Sequence edits in a nanobody against molybdenum cofactor biosynthesis protein B

The target is molybdenum cofactor biosynthesis protein B from Caldiarchaeum subterraneum.

Target sequence: MKPHEQHRAESPHNLRIAVLTASSSRYYKKIRNEAYVDESGENAVQKLRDLGHNVEYLGVVNDDILMIRSTVLTALEKGFDVVVITGGTGLSPRDVTIEALRPLFDKEVEGWGELFRVESYREIGSAAALSRTTAGIVNGRLIIALPGSPEAVRLALKLLGPEIPHIIHIARKT

Starting nanobody, numbered sequentially along the chain: QVQLQESGGGLVQPGGSLRLSCAASGTTSNLVNMGWYRQAPGKERELVASIIRGGITGYAESVEGRFTISRDNVKNTLYLQMNSLKPEDTAMYYCRDEFPESWGQGTQVTVSS

The two are predicted to dock like this:
Amino acid sequence: MKPHEQHRAESPHNLRIAVLTASSSRYYKKIRNEAYVDESGENAVQKLRDLGHNVEYLGVVNDDILMIRSTVLTALEKGFDVVVITGGTGLSPRDVTIEALRPLFDKEVEGWGELFRVESYREIGSAAALSRTTAGIVNGRLIIALPGSPEAVRLALKLLGPEIPHIIHIARKT
Amino acid sequence: QVQLQESGGGLVQPGGSLRLSCAASGTTSNLVNMGWYRQAPGKERELVASIIRGGITGYAESVEGRFTISRDNVKNTLYLQMNSLKPEDTAMYYCRDEFPESWGQGTQVTVSS
Repeated sequence: MKPHEQHRAESPHNLRIAVLTASSSRYYKKIRNEAYVDESGENAVQKLRDLGHNVEYLGVVNDDILMIRSTVLTALEKGFDVVVITGGTGLSPRDVTIEALRPLFDKEVEGWGELFRVESYREIGSAAALSRTTAGIVNGRLIIALPGSPEAVRLALKLLGPEIPHIIHIARKT
Repeated sequence: QVQLQESGGGLVQPGGSLRLSCAASGTTSNLVNMGWYRQAPGKERELVASIIRGGITGYAESVEGRFTISRDNVKNTLYLQMNSLKPEDTAMYYCRDEFPESWGQGTQVTVSS
């Protein structure tokens, strides 16, 4: 058995996951008690559940560094193993998800962005160069920031989703 | 199940100070992250400051260095000390518990000469 196959066989299942959507428009609808649709967040929930995990929270945060950071840290304090944030990763001044999260990392999963852009290139060509994503470890827990489109969420979770238990196992191995 | 009650707002001159309080009651054993939000007339509600159990704090850039958030875990009370107040700090101020979401009714802060 190859080493990574042994690590996967020993990796935890049934991880507790929070999914957050960074979206100003959805956030303001939420606090106004207005209806909204979160296709990407719902797709992320379903895909992660299909992988056998406990997705216990789907929520919306504003495109605000303080709110994103404090909400993620709260999820970690409440015992979530993984936090997946979709949205707010583009290049506009309001896109602050990566800037909010990267300073929290003990270690960044640096190859993740490279893999995502290579595979995204096969679907959307050179526009993939504009795609930002990151993943990192905070005290043995995994934080993942993804682009907000349903297509980007689908690709990202196809690629990274199966590796989540392995990443957690390695991050917690003393 | 958690009820939040803000107090301490009022009218103050520019450069003045106020201290806001937020008393939490009900099922308070799991108050991990509490925050102060504000909403100025015609604007959206924004996070101003947050504090996590264990004392980690965060502030919006517009208030950093002027506002101080603190909490008393024995009394289950959240505070916001607001110094060097400016007219642009005029807003309704709300306290919030993040998980599960609970909001107070708000307290008005008005900064004018």

All structures here, and the effect of every edit, are inferred from computational predictions rather than measured.

1. The F99V form, edited in the binder's CDR3, is predicted to perform worse against the target than the starting design, which remains the current lead. F99 rests against target Y57, T71, T74, A75 and K78, and makes a backbone hydrogen bond with K78. Valine is also hydrophobic, but it is short and branched and probably cannot span the same patch. The variant has no reliably modelled binding position, so this explanation rests on the old contacts alone.

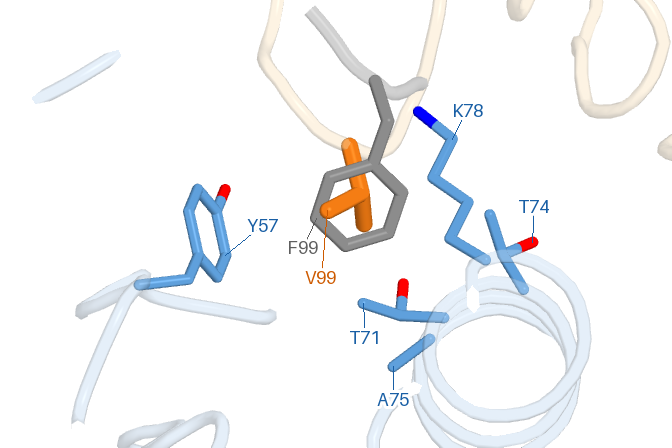
Binder edit F99V, with the old side chain in gray, the new one in orange, and target Y57, T71, T74, A75 and K78 in blue. Dashes in these pictures mark polar contacts in a single prediction; some don't hold up in repeat predictions, and the text doesn't count them.

2. The thing to know about G58A, in CDR2, is that it weakens the predicted interaction, and the edit is dropped. G58 only grazes target L66, and with alanine the placement of the nanobody becomes uncertain. So light a contact does not explain the loss. There may be no room for a methyl group, or the backbone may need the conformational freedom of glycine.

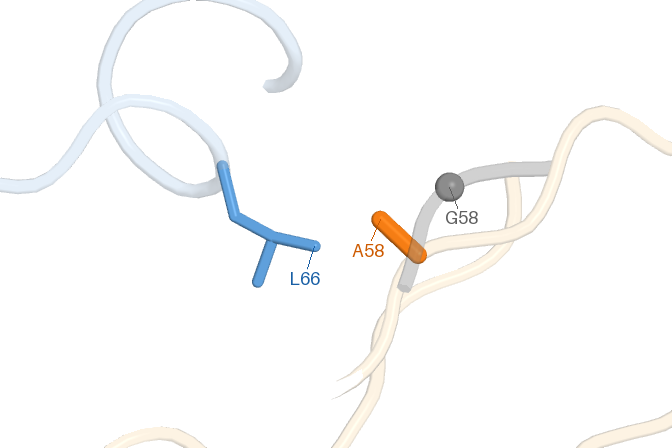
Binder edit G58A beside target L66.

3. The modelled interface after E98M, in CDR3, is plausibly far more stable, and this design becomes the current lead. E98 hardly reaches target T71, whereas M98 lies against S70 and T74 on the same helix. A flexible, uncharged chain probably suits these small neutral residues better than a carboxylate, which is costly to remove from water. Nearby contacts shift too. Binder N33 moves a hydrogen bond from target T74 to E77, binder S50 gains one to target S70, and binder R53 settles against target E77. Binder V32 gives up its packing with target E77 and K78.

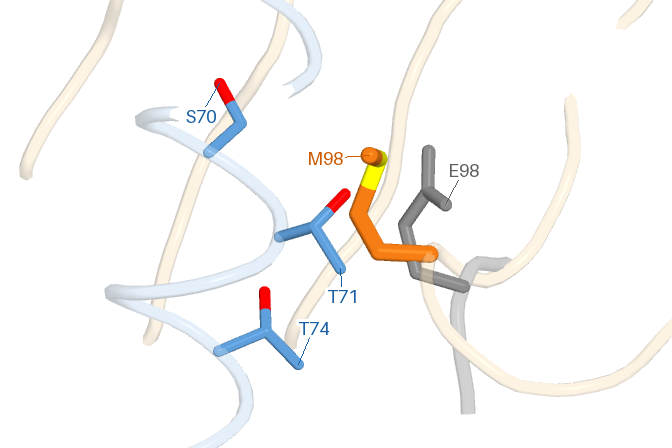
Binder edit E98M with target S70, T71 and T74.

4. Against the target, the I52H form is predicted to perform far worse than the current lead, so isoleucine stays. This CDR2 residue meets target L73, one aliphatic side chain against another. Histidine substitutes a flat, polar ring, and no dependable complex emerges. The likely cause is a poorer match to the leucine in both shape and polarity.

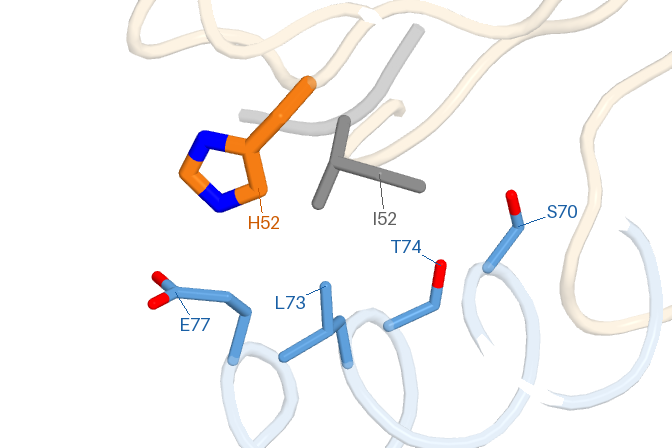
Binder edit I52H with target S70, L73, T74 and E77.

5. The main point about Y59G, in CDR2, is that it is expected to weaken the interaction greatly, and it is not kept. Y59 has only a marginal contact with target L66, yet the glycine variant finds no well-defined position on the target. The contacts do not account for this. One possibility is that a second glycine directly after G58 leaves the segment too flexible.

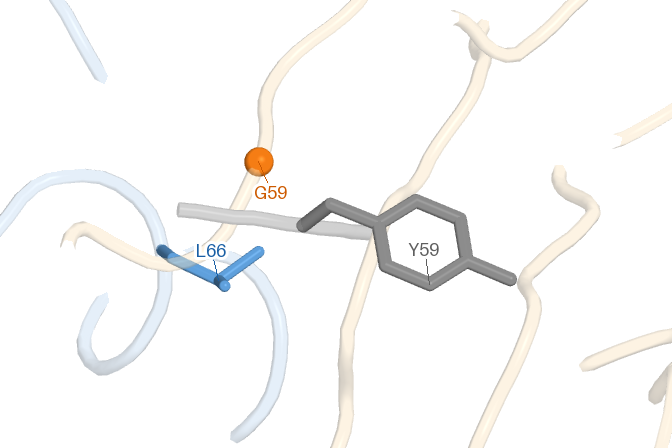
Binder edit Y59G beside target L66.

6. After R53H, in CDR2, the predicted interface is much less stable, and the current lead is unchanged. R53 lies along target E77 and forms a salt bridge with it. Histidine is shorter and mostly uncharged at neutral pH, so it probably supplies neither the reach nor the charge for this pairing. The variant's own contacts are too uncertain to interpret.

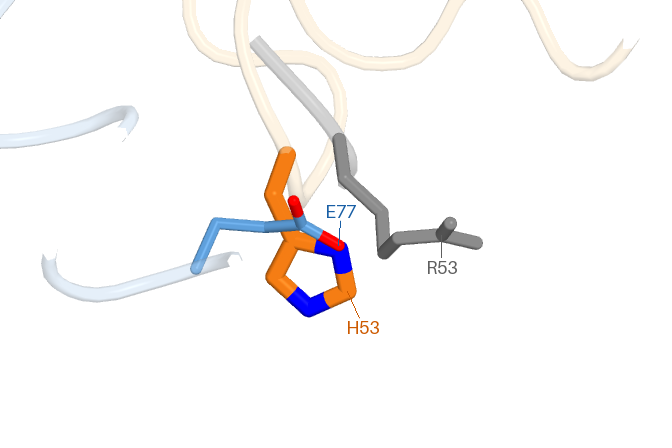
Binder edit R53H near target E77, with the variant laid onto the earlier design's pose.

7. The form combining S50N, I52N and G58L in CDR2 performs far worse than the current lead in the prediction, and all three edits are discarded. In the lead, S50 hydrogen-bonds to target S70, I52 contacts target L73, and G58 brushes target L66. The edits lengthen a small hydrogen-bonding residue, make a hydrophobic one polar and add bulk where there was none. No convincing arrangement results. The loss cannot be assigned to one edit, although positions 52 and 58 have each proved sensitive alone.

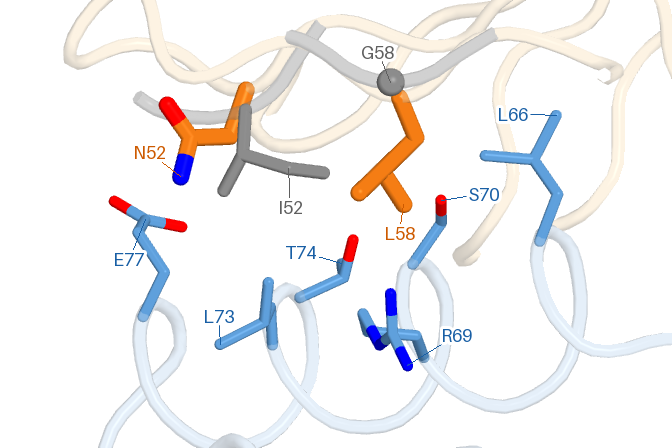
Binder edits G58L and I52N, overlaid on the earlier design's pose, with target L66, R69, S70, L73, T74 and E77.

8. What matters about P100D, in CDR3, is that it strengthens the predicted interaction, so it joins E98M in the current lead. Neither proline nor aspartate keeps a consistent contact with the target, which leaves the gain without a direct explanation. Removing the proline ring may let the loop present M98 and F99 more comfortably, or the new charge may act at a distance.

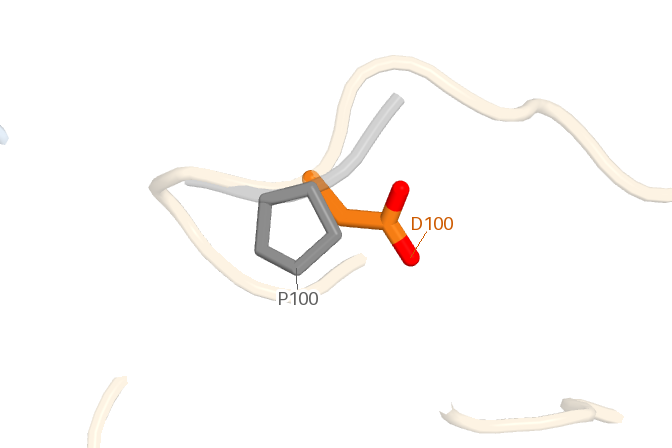
Binder edit P100D, with no target residue close enough to be drawn.

9. The computed interface after G58Y is plausibly far less stable, and glycine is retained. A large aromatic side chain replaces a residue that just skims target L66, and the nanobody can no longer be placed with confidence. Together with the alanine result, this suggests a position with little tolerance for a side chain, whether because of crowding or backbone geometry.

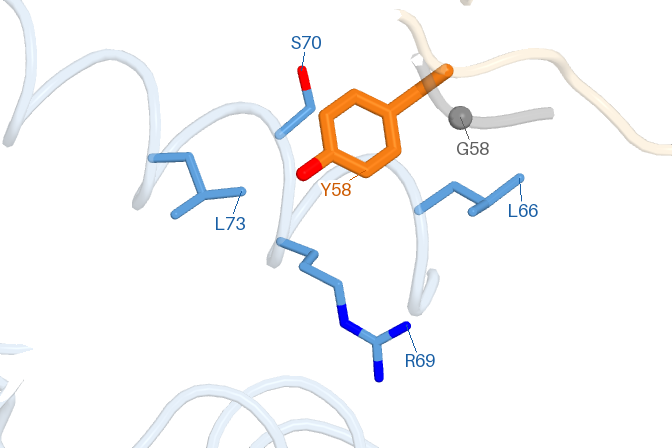
Binder edit G58Y with target L66, R69, S70 and L73.

10. Against the target, the F99D form is expected to perform far worse than the current lead, and it is set aside. In the lead, F99 makes a backbone hydrogen bond with target Y57 and nestles among Y57, T71, T74, A75, K78 and F80. Aspartate trades all of this for a salt bridge to target K78, while binder M98 loses its contact with target T74. An ion pair apparently cannot repay the loss of broad nonpolar packing here.

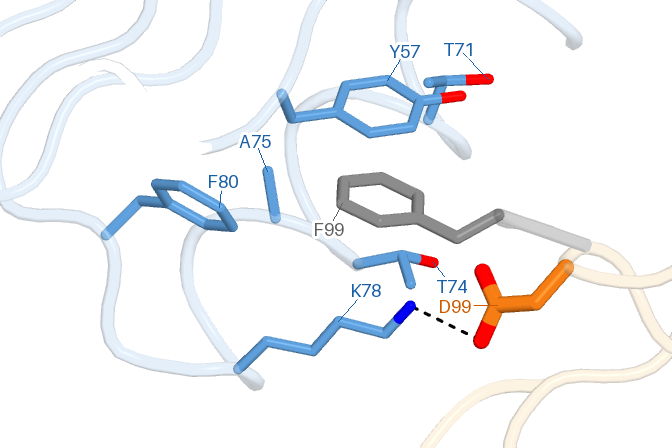
Binder edit F99D with target Y57, T71, T74, A75, K78 and F80.

11. The thing to know about M98N is that it sharply weakens the modelled interaction, so methionine stays. M98 covers target S70 and T74, whereas the shorter, polar asparagine holds no lasting contact. The accompanying gains of design 3 also disappear: the hydrogen bonds from binder N33 to target E77 and from binder S50 to target S70, and the packing of binder R53 against E77. Binder V32 returns to target T74 and E77, and binder N30 gains a backbone hydrogen bond with target K78, but these do not compensate. Methionine therefore seems to help seat the neighbouring loops as well as making its own contacts.

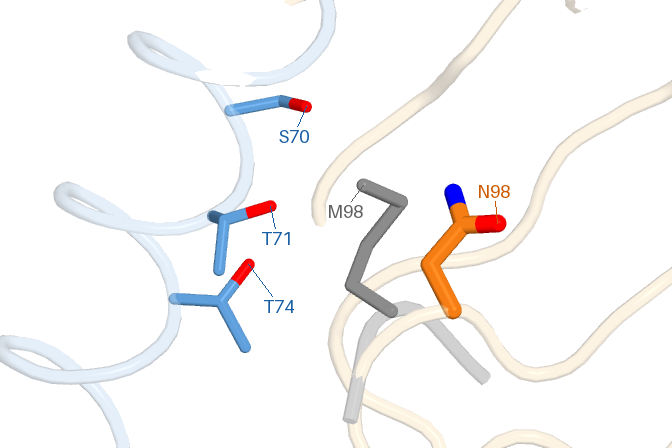
Binder edit M98N with target S70, T71 and T74.

12. With V32P in CDR1 and D97E and F99M in CDR3, the predicted interface is plausibly more stable, and all three edits enter the current lead. P32, like the valine before it, only brushes target E77. E97 forms a salt bridge with target K78, which D97 scarcely reached. M99 keeps the backbone hydrogen bond with target Y57 and the packing against Y57, T74, A75 and K78, though not against T71 or F80. Elsewhere, binder framework residue R45 gains a backbone hydrogen bond with target Y27 and leans on target I31, and binder E101 gains a hydrogen bond to target Y57. These changes suggest a small adjustment of the whole nanobody, but this design alone cannot show which edit is responsible.

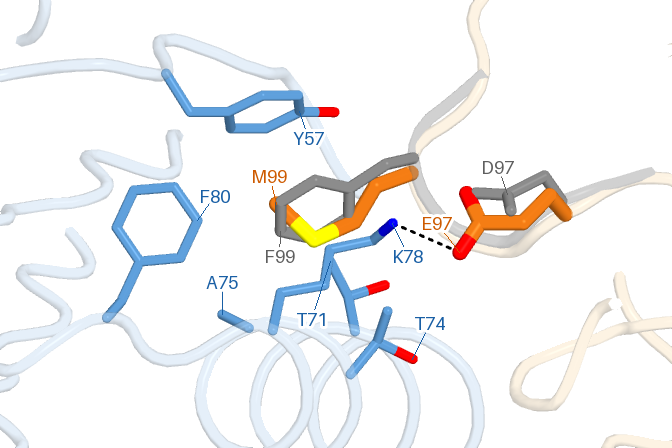
Binder edits F99M and D97E with target Y57, T71, T74, A75, K78 and F80.

13. The N33M form, edited in CDR1, is predicted to perform far worse than the current lead and is not carried forward. N33 sits against target T74 and E77 and hydrogen-bonds to E77. Methionine lies instead against target S70, L73 and T74, without that bond. Further away, binder R45 loses its contacts with target Y27 and I31, and binder W103 parts from I31. The longer side chain may gain local packing at the price of both a polar anchor and the fit of the framework.

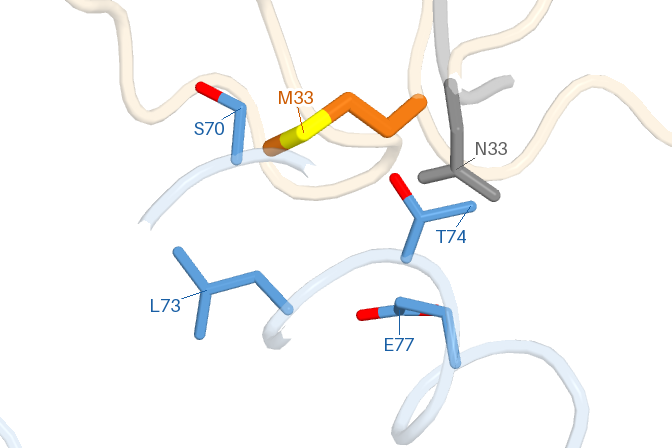
Binder edit N33M with target S70, L73, T74 and E77.

14. The point to note about Y59E is that it leaves the predicted interaction about the same, and the current lead keeps its tyrosine. Glutamate, like tyrosine, makes only glancing contact with target L66. The aromatic ring thus appears dispensable, which fits the idea that Y59G suffers from a loosened backbone more than from a lost contact.

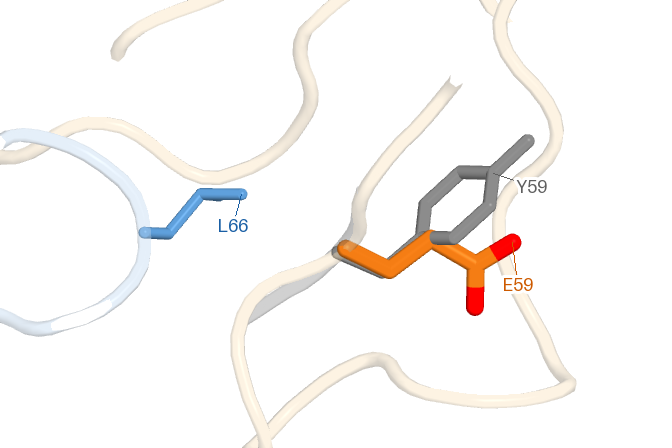
Binder edit Y59E beside target L66.

15. After Y59K in CDR2 together with R96Y and M99Q in CDR3, the modelled interface is far less stable, and none of the edits is kept. In the lead, Y59 and R96 lie at the fringe of target L66 and M67, respectively, while M99 is closely engaged with target Y57, T74, A75 and K78. The variant yields no trustworthy binding geometry. Glutamine is a reasonable suspect, since it brings a polar amide to a site that seems to prefer nonpolar groups, but either of the other edits could contribute.

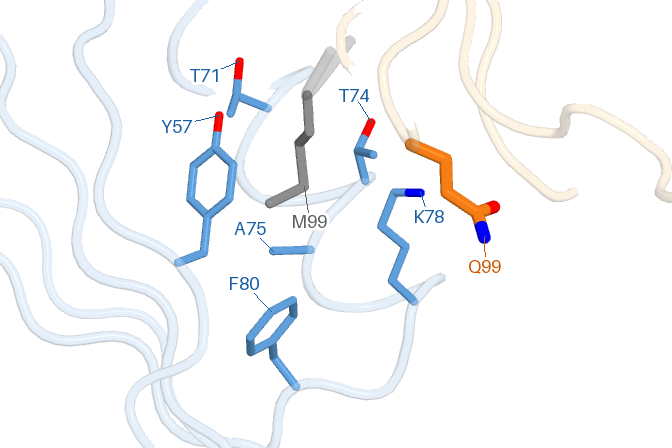
Binder edit M99Q, overlaid on the earlier design's pose, with target Y57, T71, T74, A75, K78 and F80.

16. Against the target, the E97D form is predicted to perform on a par with the current lead, which retains E97. The restored aspartate now forms a salt bridge with target K78, just as glutamate does, so the longer side chain is unnecessary in this setting. The improvement in design 12 therefore probably owes more to V32P, F99M or their combination than to D97E.

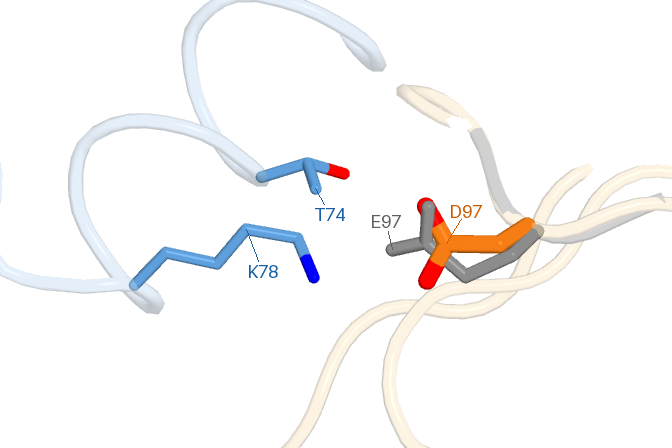
Binder edit E97D with target T74 and K78.

The best design overall is design 12, which carries V32P, D97E, E98M, F99M and P100D. Its interface is modelled with confidence, and it is predicted to engage the target far better than the starting nanobody.

Final sequence: QVQLQESGGGLVQPGGSLRLSCAASGTTSNLPNMGWYRQAPGKERELVASIIRGGITGYAESVEGRFTISRDNVKNTLYLQMNSLKPEDTAMYYCREMMDESWGQGTQVTVSS

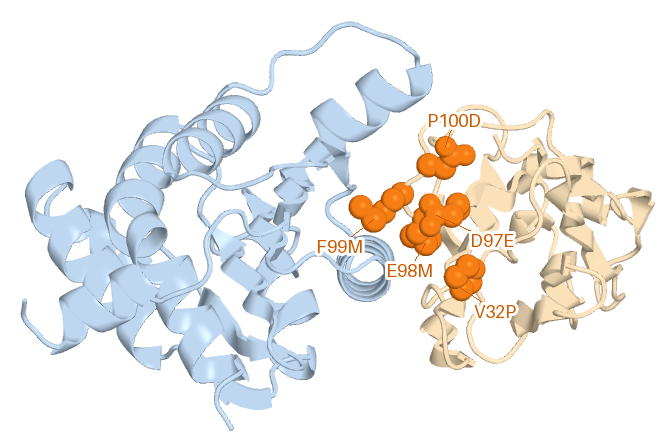
The whole final complex, with the target in pale blue, the binder in pale orange and the side chains that differ from the start as orange spheres.

The predictions favor a binder that covers the target helix from L66 to K78 with nonpolar side chains and pairs with its charged residues. In the binder's CDR3, this means methionine at 98 against target S70 and T74, and a large hydrophobic residue, methionine or phenylalanine, at 99 between that helix and target Y57. Either acidic residue at binder position 97 can pair with target K78, and aspartate is preferred to proline at 100 despite having no steady partner. In the other loops, the favored arrangement has binder N33 and R53 holding target E77, binder I52 against target S70 and L73, and binder S50 hydrogen-bonded to S70.

The rest of the modelled interface comes from positions that were never edited, so their preferences are untested. Binder L47 covers target L66 and M67, binder R45 and W103 meet target I31, and binder E44 and E101 form salt bridges with target R32 and K30, respectively.

Within the binder, the predictions argue against short or polar side chains at 98 and 99, histidine at 52 or 53, methionine at 33, added bulk at G58 and glycine at 59. They also suggest judging each new contact by what it displaces, since a salt bridge or extra packing in one place can come with a poorer fit across the interface.